Scientist: How does a small helical binder grip a site where greasy side chains lie among charged ones and exposed strand backbone? It has to cover the carbon without stranding the polar groups. The target is a DUF4269 domain-containing protein from Acanthopleuribacteraceae, possibly just one domain of it.

Target sequence: MNRDWRDITHLMSGTDRQRAVYQVIRDLDVFYRLKHYSPLLVGTYPIDLDIEDSDIDIICHAENLIEFDREITAAYARYQGFLSAPKIDGDLPSLTVDFTYKGMQVQIFAQQIPVEHQIAFRHMVIEDRLLHLAGFDARKAIRALKRRGLKTEPAFARYLEMEGDPYRELLALCRLSDEELLDRLPILRNPKTSYPDDKPVSTMDWDDFLE

Starting 75-residue minibinder: MDFAEKYAEEALKAYVFFSKSGDPENIEYFIFFATKLIENYEIKAKNKEFREKFEKEFEKSKEEMIKYFEEKLKK

Here is the predicted structure of the unmutated complex.
Amino acid sequence: MNRDWRDITHLMSGTDRQRAVYQVIRDLDVFYRLKHYSPLLVGTYPIDLDIEDSDIDIICHAENLIEFDREITAAYARYQGFLSAPKIDGDLPSLTVDFTYKGMQVQIFAQQIPVEHQIAFRHMVIEDRLLHLAGFDARKAIRALKRRGLKTEPAFARYLEMEGDPYRELLALCRLSDEELLDRLPILRNPKTSYPDDKPVSTMDWDDFLE
Amino acid sequence: MDFAEKYAEEALKAYVFFSKSGDPENIEYFIFFATKLIENYEIKAKNKEFREKFEKEFEKSKEEMIKYFEEKLKK
């Protein structure tokens, strides 16, 4: 299915938290203020995999990161905890912007490549495909792993019984058809309905904006 | 990883990355990256131990940058 990932209006009919996220994005005027940078909401809210403390993750395409930094600072530096941090990420210059708005952590990430080529987008798309193949009980199990403290990609790898680096292995799946995914990941044909009951664990990691 | 070490490492990575071609735009990006890292350092530098570690690691990175540019100018 060719989904329009820029259309986030489905959040308006989601959970209370998903509706609050939609309102935050409107309040911050993200799509207008950043209109020249192809802003895109990524991460777990678009694929209905968020948990109680999930961040709002936005990615952008910025050919000129210096201009991007100036515009983002003018727009959002007034908010609690604002920090704009440069990074060389996988041989690409990037800028990570963090701040808090109405108690929610907002992370904006820009690279010099189109958003559809960025790792966060590719992860989100393959994760959405895997959730559709595995069904609702898999979604519940993966949320439980995340509440235990796993990041999203490790949680998928644990559920799917994948070996190796979860971030790299999930990217390798992007090129496979749904039938090839079903063949390579047998658990998709016979999904587990539960995982061990674990208490939610909340952690913060400065390096995890796009992981 | 220690935050001071992390910031010094990012400065070196930016230097290495942006110095590869000699393109003036890359020098501007290096200055931008270094400036932002210094500004972020000022936010974190209320901690004396962080300041001391960062300055030590950054001085190492600066020495490497100077050596690299000196070799490049001889060519």
């Amino acid at each position: 299915m060719n989904r329009d990932w820029r259309d986030i209006t489905h959040l308006m009919s989601g959970t209370d938290r998903q509706r609050a996220v939609y309102q935050v994005i409107r309040d911050l005027d993200v799509f207008y203020r950043l209109k020249h940078y192809s802003p895109l909401l990524v991460g777990t809210y678009p694929i209905d995999l968020d948990i109680e403390d999930s961040d709002i993750d936005i990615i952008c395409h910025a050919e000129n990161l210096i201009e991007f930094d100036r515009e983002i600072t003018a727009a959002y530096a007034r908010y609690q905890g604002f920090l704009s941090a440069p990074k060389i990420d996988g041989d690409l210059p990037s800028l990570t912007v963090d701040f808090t708005y109405k108690g929610m952590q907002v992370q904006i990430f820009a690279q010099q490549i189109p958003v559809e080529h960025q790792i966060a987008f590719r992860h989100m798309v393959i994760e959405d495909r895997l959730l559709h193949l595995a069904g609702f009980d898999a979604r519940k199990a993966i949320r439980a792993l995340k509440r235990r403290g796993l990041k999203t990609e490790p949680a998928f790898a644990r559920y799917l019984e994948m070996e190796g680096d979860p971030y790299r292995e999930l990217l390798a799946l992007c090129r496979l058809s749904d039938e090839e995914l079903l063949d390579r990941l047998p658990i998709l044909r016979n999904p587990k309905t539960s995982y061990p009951d674990d208490k939610p664990v909340s952690t913060m990691d400065w390096d995890d904006f796009l992981e | 990883m220690d935050f001071a070490e992390k910031y010094a490492e990012e400065a070196l990575k930016a230097y290495v990355f942006f110095s590869k071609s000699g393109d003036p735009e890359n020098i501007e990006y290096f200055i931008f990256f270094a400036t932002k890292l210094i500004e972020n350092y000022e936010i974190k530098a209320k901690n004396k131990e962080f300041r001391e570690k960062f300055e030590k690691e950054f001085e190492k990175s600066k020495e490497e940058m100077i050596k690299y540019f000196e070799e490049k100018l001889k060519k």

Colleague: The structures and outcomes here all come from a structural model, so they are plausible but unmeasured. At the start, the binder's second helix runs from the target's helical Leu65, Ile66 and Asp69 across the strand from Leu83 to Ile88. Its first helix meets target Ile88 and Pro93. Each mutant is built on and compared with the best design so far, the reference.

Scientist: Is the binder's Glu42Arg mutant predicted to bind worse than the reference?

Colleague: No, it is predicted to be about equivalent. Neither side chain keeps contact with the target, which may be why reversing the charge matters little. The reference stays.

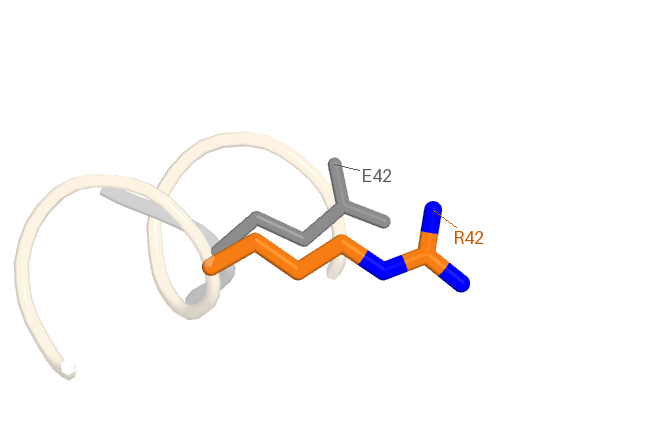
Glu42Arg, with the old side chain gray and the new orange; target residues, blue in these close-ups, are too distant to appear here. Throughout, dashed lines are the polar contacts of just the one model drawn; only those that persist from model to model count as bonds in the text.

Scientist: How would Lys13Arg with Phe17Asn change engagement?

Colleague: They weaken predicted engagement and are dropped. Binder Lys13 rests on target Ile88, and binder Phe17 on target Ile88, Asp91 and Pro93. The mutant cannot be placed reliably. Losing the ring's nonpolar cover could be the cause, but neither swap is isolated.

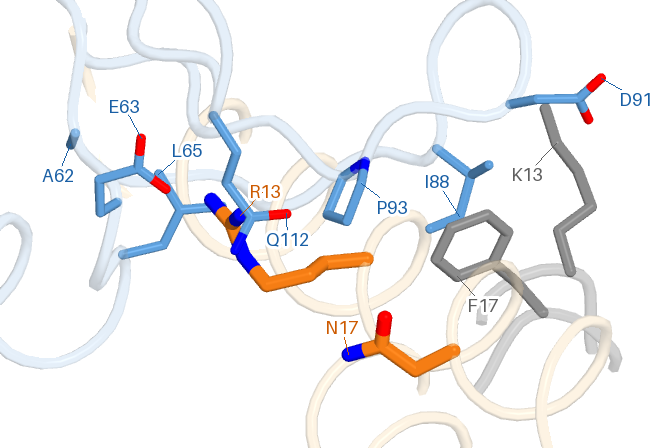
Lys13Arg and Phe17Asn laid onto the earlier pose, with target residues including Ile88, Asp91 and Pro93.

Scientist: Is it true that Leu37His with Phe50Asp is expected to bind more poorly?

Colleague: No, it is expected to bind more strongly and becomes the reference. Binder His37 lies against target Pro86 as leucine does, and adds a hydrogen bond to its backbone. Binder loop position 50 has no lasting contact either way, and binder Phe18 loses target Pro93. The new bond is a tempting explanation, but the swaps share the credit.

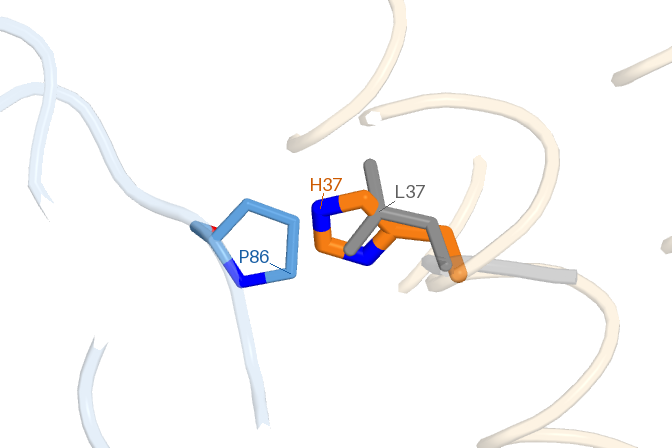
Leu37His beside target Pro86.

Scientist: Do Phe32Met, Phe33Leu and Asn40Gly leave the target bound more firmly in the model?

Colleague: No, far less firmly in the model, with no dependable placement. In the reference, binder Phe32 covers target Ile66, Asp69, Pro86 and Leu95, while binder Phe33 covers target Pro86 through Ile88 and Pro93. Binder Asn40 meets target Leu83 and hydrogen bonds to the Ser84 backbone. Removing both rings probably strips the interface, and glycine may also loosen the helix.

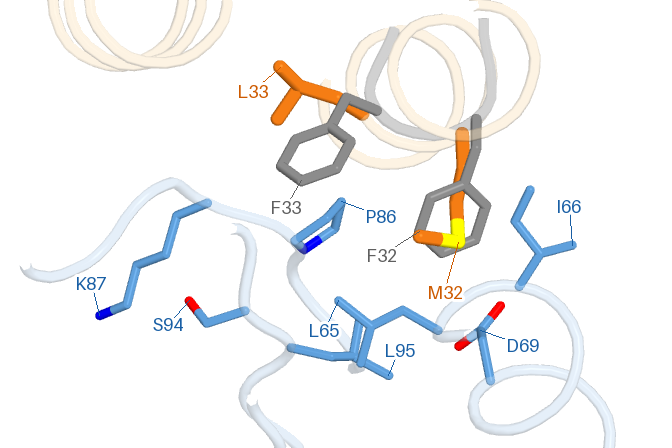
Phe32Met and Phe33Leu, with target residues including Ile66, Asp69, Pro86 and Leu95.

Scientist: Is Glu28Lys with Phe32Thr a worse predicted binder than the reference?

Colleague: Yes, it is predicted to be far worse. Binder Glu28 and Phe32 both lean on target Ile66 in the reference, and the mutant's position is uncertain. Threonine is short and a poor helix former, so it probably cannot replace the ring, although the charge reversal may contribute.

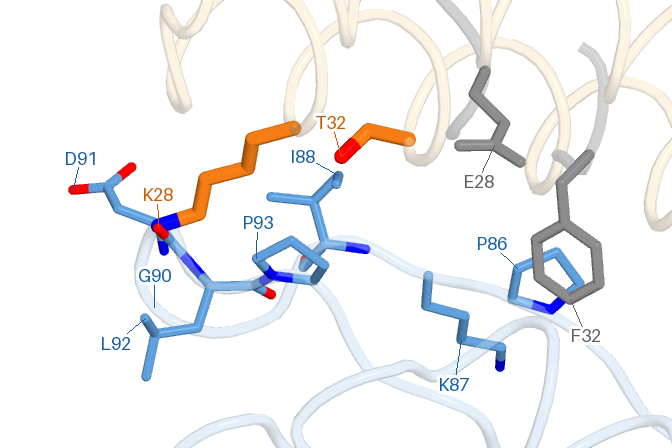
Glu28Lys and Phe32Thr laid onto the earlier pose, with target residues including Pro86, Ile88 and Pro93.

Scientist: What would Tyr29Phe do to engagement?

Colleague: It leaves modelled engagement about unchanged, so tyrosine stays. Binder Tyr29 lies on target Leu65 and Ile66 and hydrogen bonds to target Gln112 and the Glu63 backbone. Phenylalanine lacks the hydroxyl and sits against target Leu65 and Pro93. Those bonds appear dispensable.

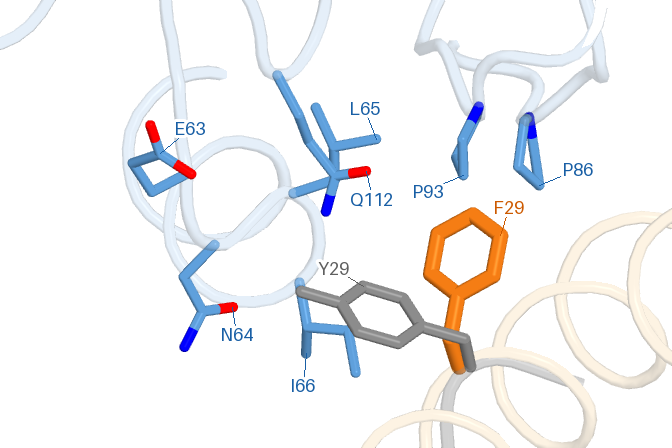
Tyr29Phe, with target residues including Glu63, Leu65, Pro93 and Gln112.

Scientist: Should I expect Phe17Tyr with Phe18Tyr to bind more poorly?

Colleague: No, predicted binding is comparable, and the reference stands. In this reference, neither binder ring holds steadily to the target, and the tyrosines do not either, so their hydroxyls seem to find no partner there.

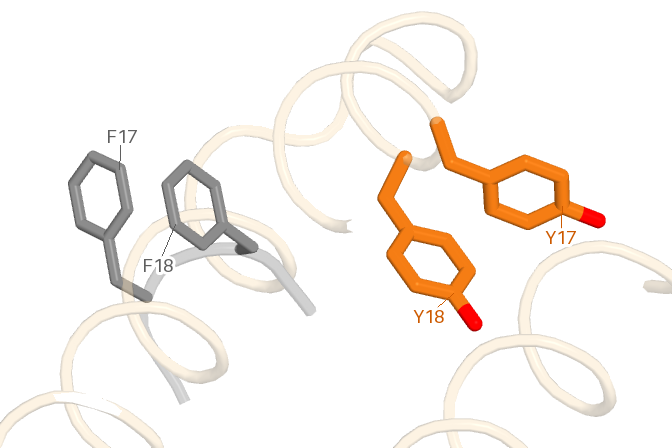
Phe17Tyr and Phe18Tyr, with the old binder laid onto the new pose and no target residue near enough to draw.

Scientist: I wonder whether Phe32Gln gives a firmer predicted hold.

Colleague: No, the predicted hold is much weaker, and no trustworthy arrangement emerges. This swap isolates binder Phe32. Glutamine suits a helix, but its polar amide is presumably a poor substitute for a broad ring against target Ile66, Pro86 and Leu95.

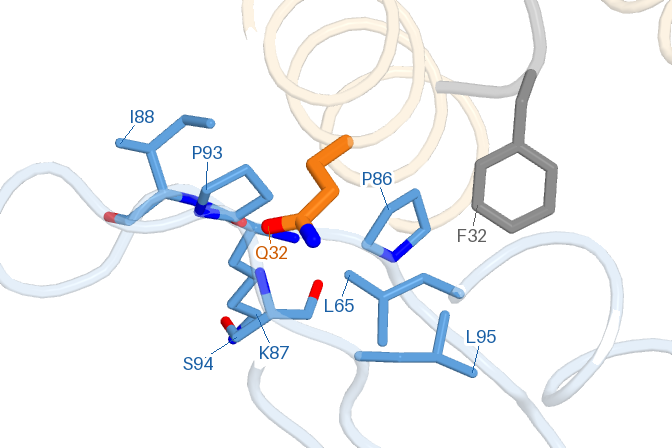
Phe32Gln laid onto the earlier pose, with target residues including Leu65, Pro86 and Leu95.

Scientist: Is the mutant with Phe17Met, Phe18Leu and His37Ser modelled as a worse binder?

Colleague: No, it is modelled as roughly equivalent, and is not kept. Binder positions 17 and 18 still lack lasting contacts. Binder Ser37 only grazes target Pro86, without histidine's backbone bond. That cautions against treating the bond as essential.

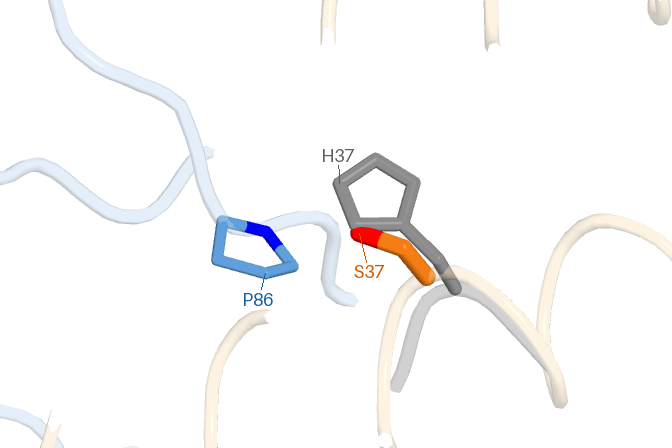
His37Ser beside target Pro86.

Scientist: How would Tyr29Val, Lys36Gly and Ile43Gln change engagement?

Colleague: They greatly weaken predicted engagement, leaving the binder without a reliable placement. In the reference, binder Lys36 forms a salt bridge with target Asp69, hydrogen bonds to target Ser84 and lies along Ser84 and Pro86. Binder Ile43 merely brushes target Leu83. Losing the lysine is a plausible cause, but valine may also be too short to replace binder Tyr29 against target Leu65 and Ile66.

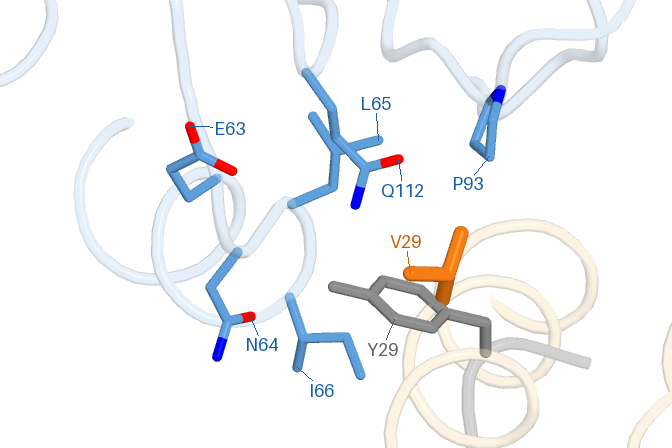
Tyr29Val laid onto the earlier pose, with target residues including Leu65, Ile66 and Gln112.

Scientist: Is it true that Phe17Tyr with Tyr29Leu is predicted to bind more poorly?

Colleague: No, it is predicted to bind more strongly, and both swaps enter the reference. Binder Leu29 gives up tyrosine's hydrogen bonds and settles against target Pro93, while binder Lys36 stops lying against target Ser84. Binder position 17 remains without steady contact. Leucine's nonpolar fit is the likelier explanation, though it is not tested alone.

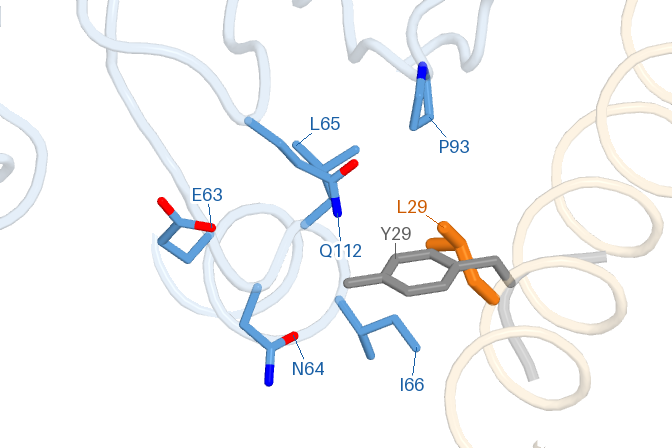
Tyr29Leu, with target residues including Leu65, Ile66 and Pro93.

Scientist: Does Lys44Leu leave the target more firmly bound in the model?

Colleague: Yes, the modelled hold is firmer, and this becomes the reference. Both binder side chains contact target Leu83. Leucine probably suits that greasy neighbor better because it brings no charge that needs water around it.

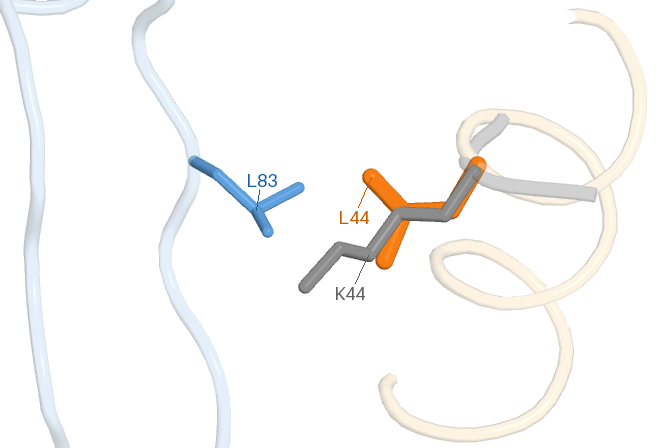
Lys44Leu beside target Leu83.

Scientist: Is the mutant with Phe33Leu, Glu52Lys and Met65Ala expected to bind worse?

Colleague: Yes, it is expected to be far worse. Binder Leu33 keeps target Pro86 and Ile88 but loses the ring's reach to Lys87 and Pro93. Before and after, binder position 52 has no steady contact and position 65 just skims target Ile88. New contacts, binder Lys36 with target Ser84 and binder Tyr68 with target Asp91, do not compensate. I suspect the missing ring, without excluding the other swaps.

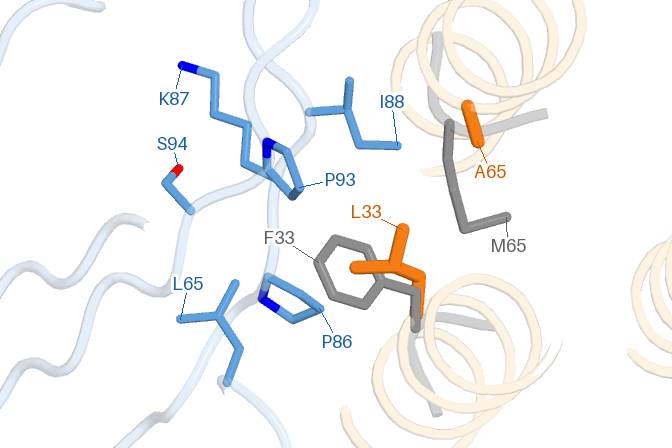
Phe33Leu and Met65Ala, with target residues including Pro86, Lys87, Ile88 and Pro93.

Scientist: How would Leu44Ile with Tyr68His alter engagement?

Colleague: They sharply weaken computed engagement. Binder Ile44 hardly reaches target Leu83, and binder His68 loses tyrosine's seat on target Ile88 and Pro93. Binder Tyr17 now meets that pair, and binder Lys36 meets target Ser84, without rescuing the mutant. Either the smaller, more polar ring or isoleucine's different branching could be responsible.

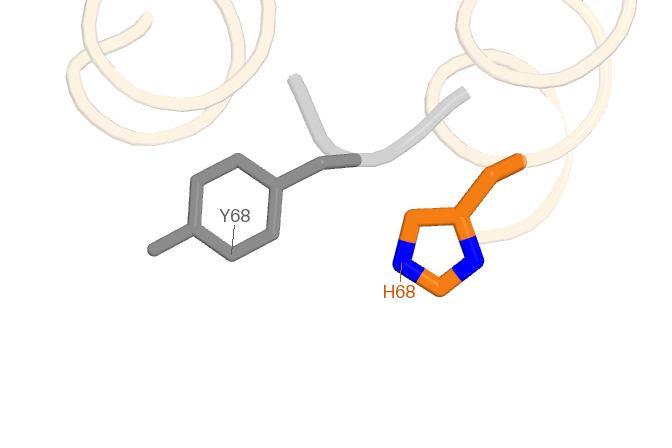
Tyr68His, with the old binder laid onto the new pose and no target residue near enough to draw.

Scientist: Would you expect Tyr68Phe to bind more poorly?

Colleague: Yes, predicted binding is poorer, so tyrosine stays. Binder Phe68 still covers target Ile88 and Pro93 and even adds Asp91. The hydroxyl seems to help, but the contacts do not show how.

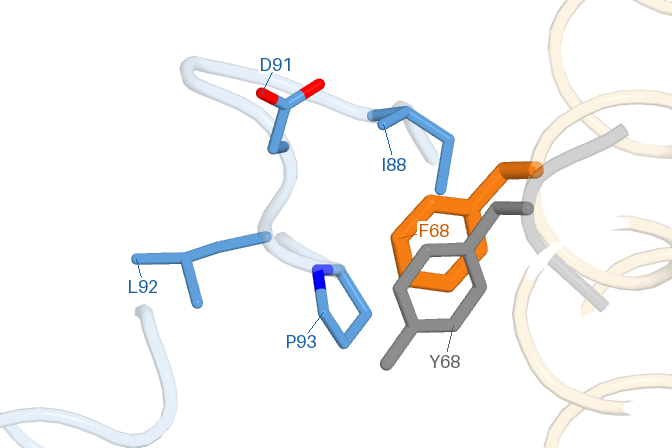
Tyr68Phe with target Ile88, Asp91, Leu92 and Pro93.

Scientist: I am curious whether Met1Lys, Ala14Ile and Ser61Gln make the predicted hold firmer.

Colleague: Yes, it is predicted to be firmer, and all three join the reference. None of these binder positions touches the target steadily, before or after, and binder Leu44 loses target Leu83. The contacts do not explain the gain; an effect on the binder's own fold is possible.

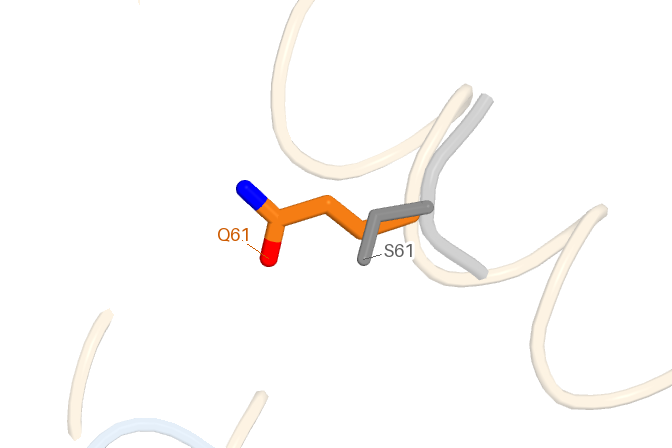
Ser61Gln, with no target residue near enough to draw.

Scientist: Is the binder with Glu64Lys and Ile66Leu modelled as binding worse?

Colleague: Yes, modelled binding is far worse. Binder position 64 loses a faint touch on target Ile88, and binder position 66 has no steady contact either way. Elsewhere, binder His37 loses both its bond and its packing with target Pro86, and binder Tyr68 leaves target Ile88. Binder Tyr17 gains target Ile88 and Pro93, and binder Leu44 regains target Leu83. Such scattered changes suggest that the helices shift.

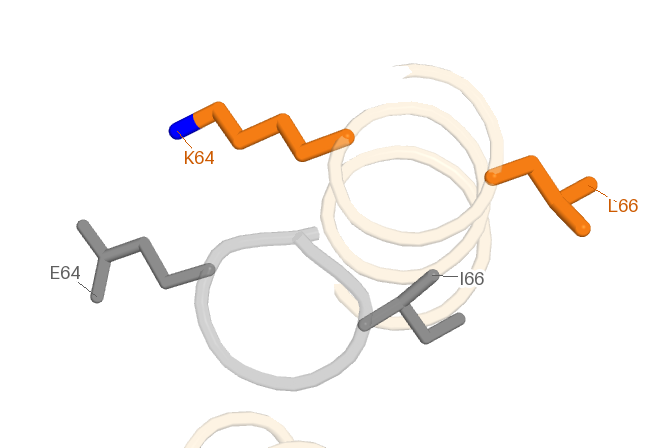
Glu64Lys and Ile66Leu, with the old binder laid onto the new pose and no target residue near enough to draw.

Scientist: How would Gly22Ala with Asn47Ser change engagement?

Colleague: They weaken predicted engagement and are dropped. Neither binder position has a lasting target contact in either form, yet binder Leu29 loses the contact it has with target Ile66 in the reference. Replacing a loop glycine might restrict the turn between helices, but that is conjecture.

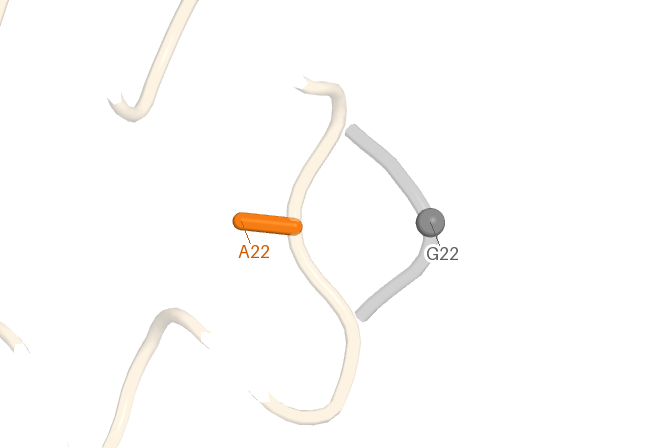
Gly22Ala, with the old binder laid onto the new pose and no target residue near enough to draw.

Scientist: Which design comes out best overall?

Colleague: The one carrying Met1Lys, Ala14Ile, Phe17Tyr, Tyr29Leu, Leu37His, Lys44Leu, Phe50Asp and Ser61Gln. It is predicted to bind far better than the start, with a confidently modelled interface.

Final sequence: KDFAEKYAEEALKIYVYFSKSGDPENIELFIFFATKHIENYEILAKNKEDREKFEKEFEKQKEEMIKYFEEKLKK

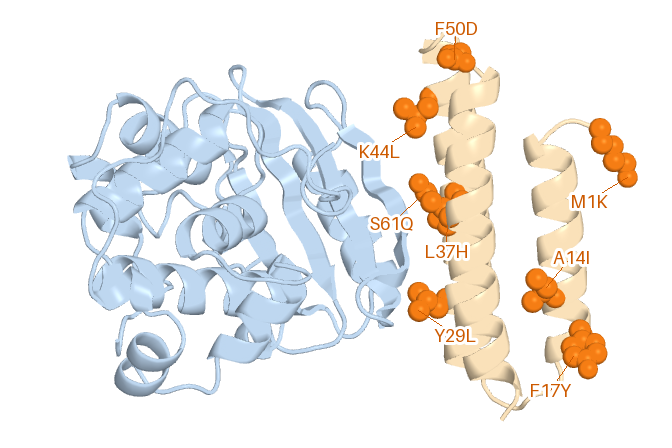
The whole final complex, with the target pale blue, the binder pale orange and side chains that differ from the start as orange spheres.

Scientist: So what does this target want from a binder?

Colleague: The predictions favor a helix with an aromatic center. In the final design, binder Phe32 lies on target Ile66 and Asp69, and binder Phe33 on target Leu65, Pro86 and Pro93. The case for Phe32 is cleaner, since it is swapped alone. Nearby, binder Glu28 rests on target Ile66, and the favored design has nonpolar leucine at binder position 29, against target Ile66 and Pro93. From the third helix, binder Tyr68 covers target Ile88 and Pro93 and is preferred to phenylalanine.

Polar partners continue along the second helix. Binder Lys36 pairs with target Asp69, while binder Asn40 and His37 bond to the target backbone at Ser84 and Pro86 respectively, although the histidine appears replaceable. Leucine is favored over lysine at binder position 44, even though its contact with target Leu83 does not persist.

The predictions argue against shrinking the central rings or making them polar and, from combined swaps only, against glycine at binder positions 36 and 40. They also warn against assuming that positions outside the interface are free to change, since swaps there move predicted binding in both directions.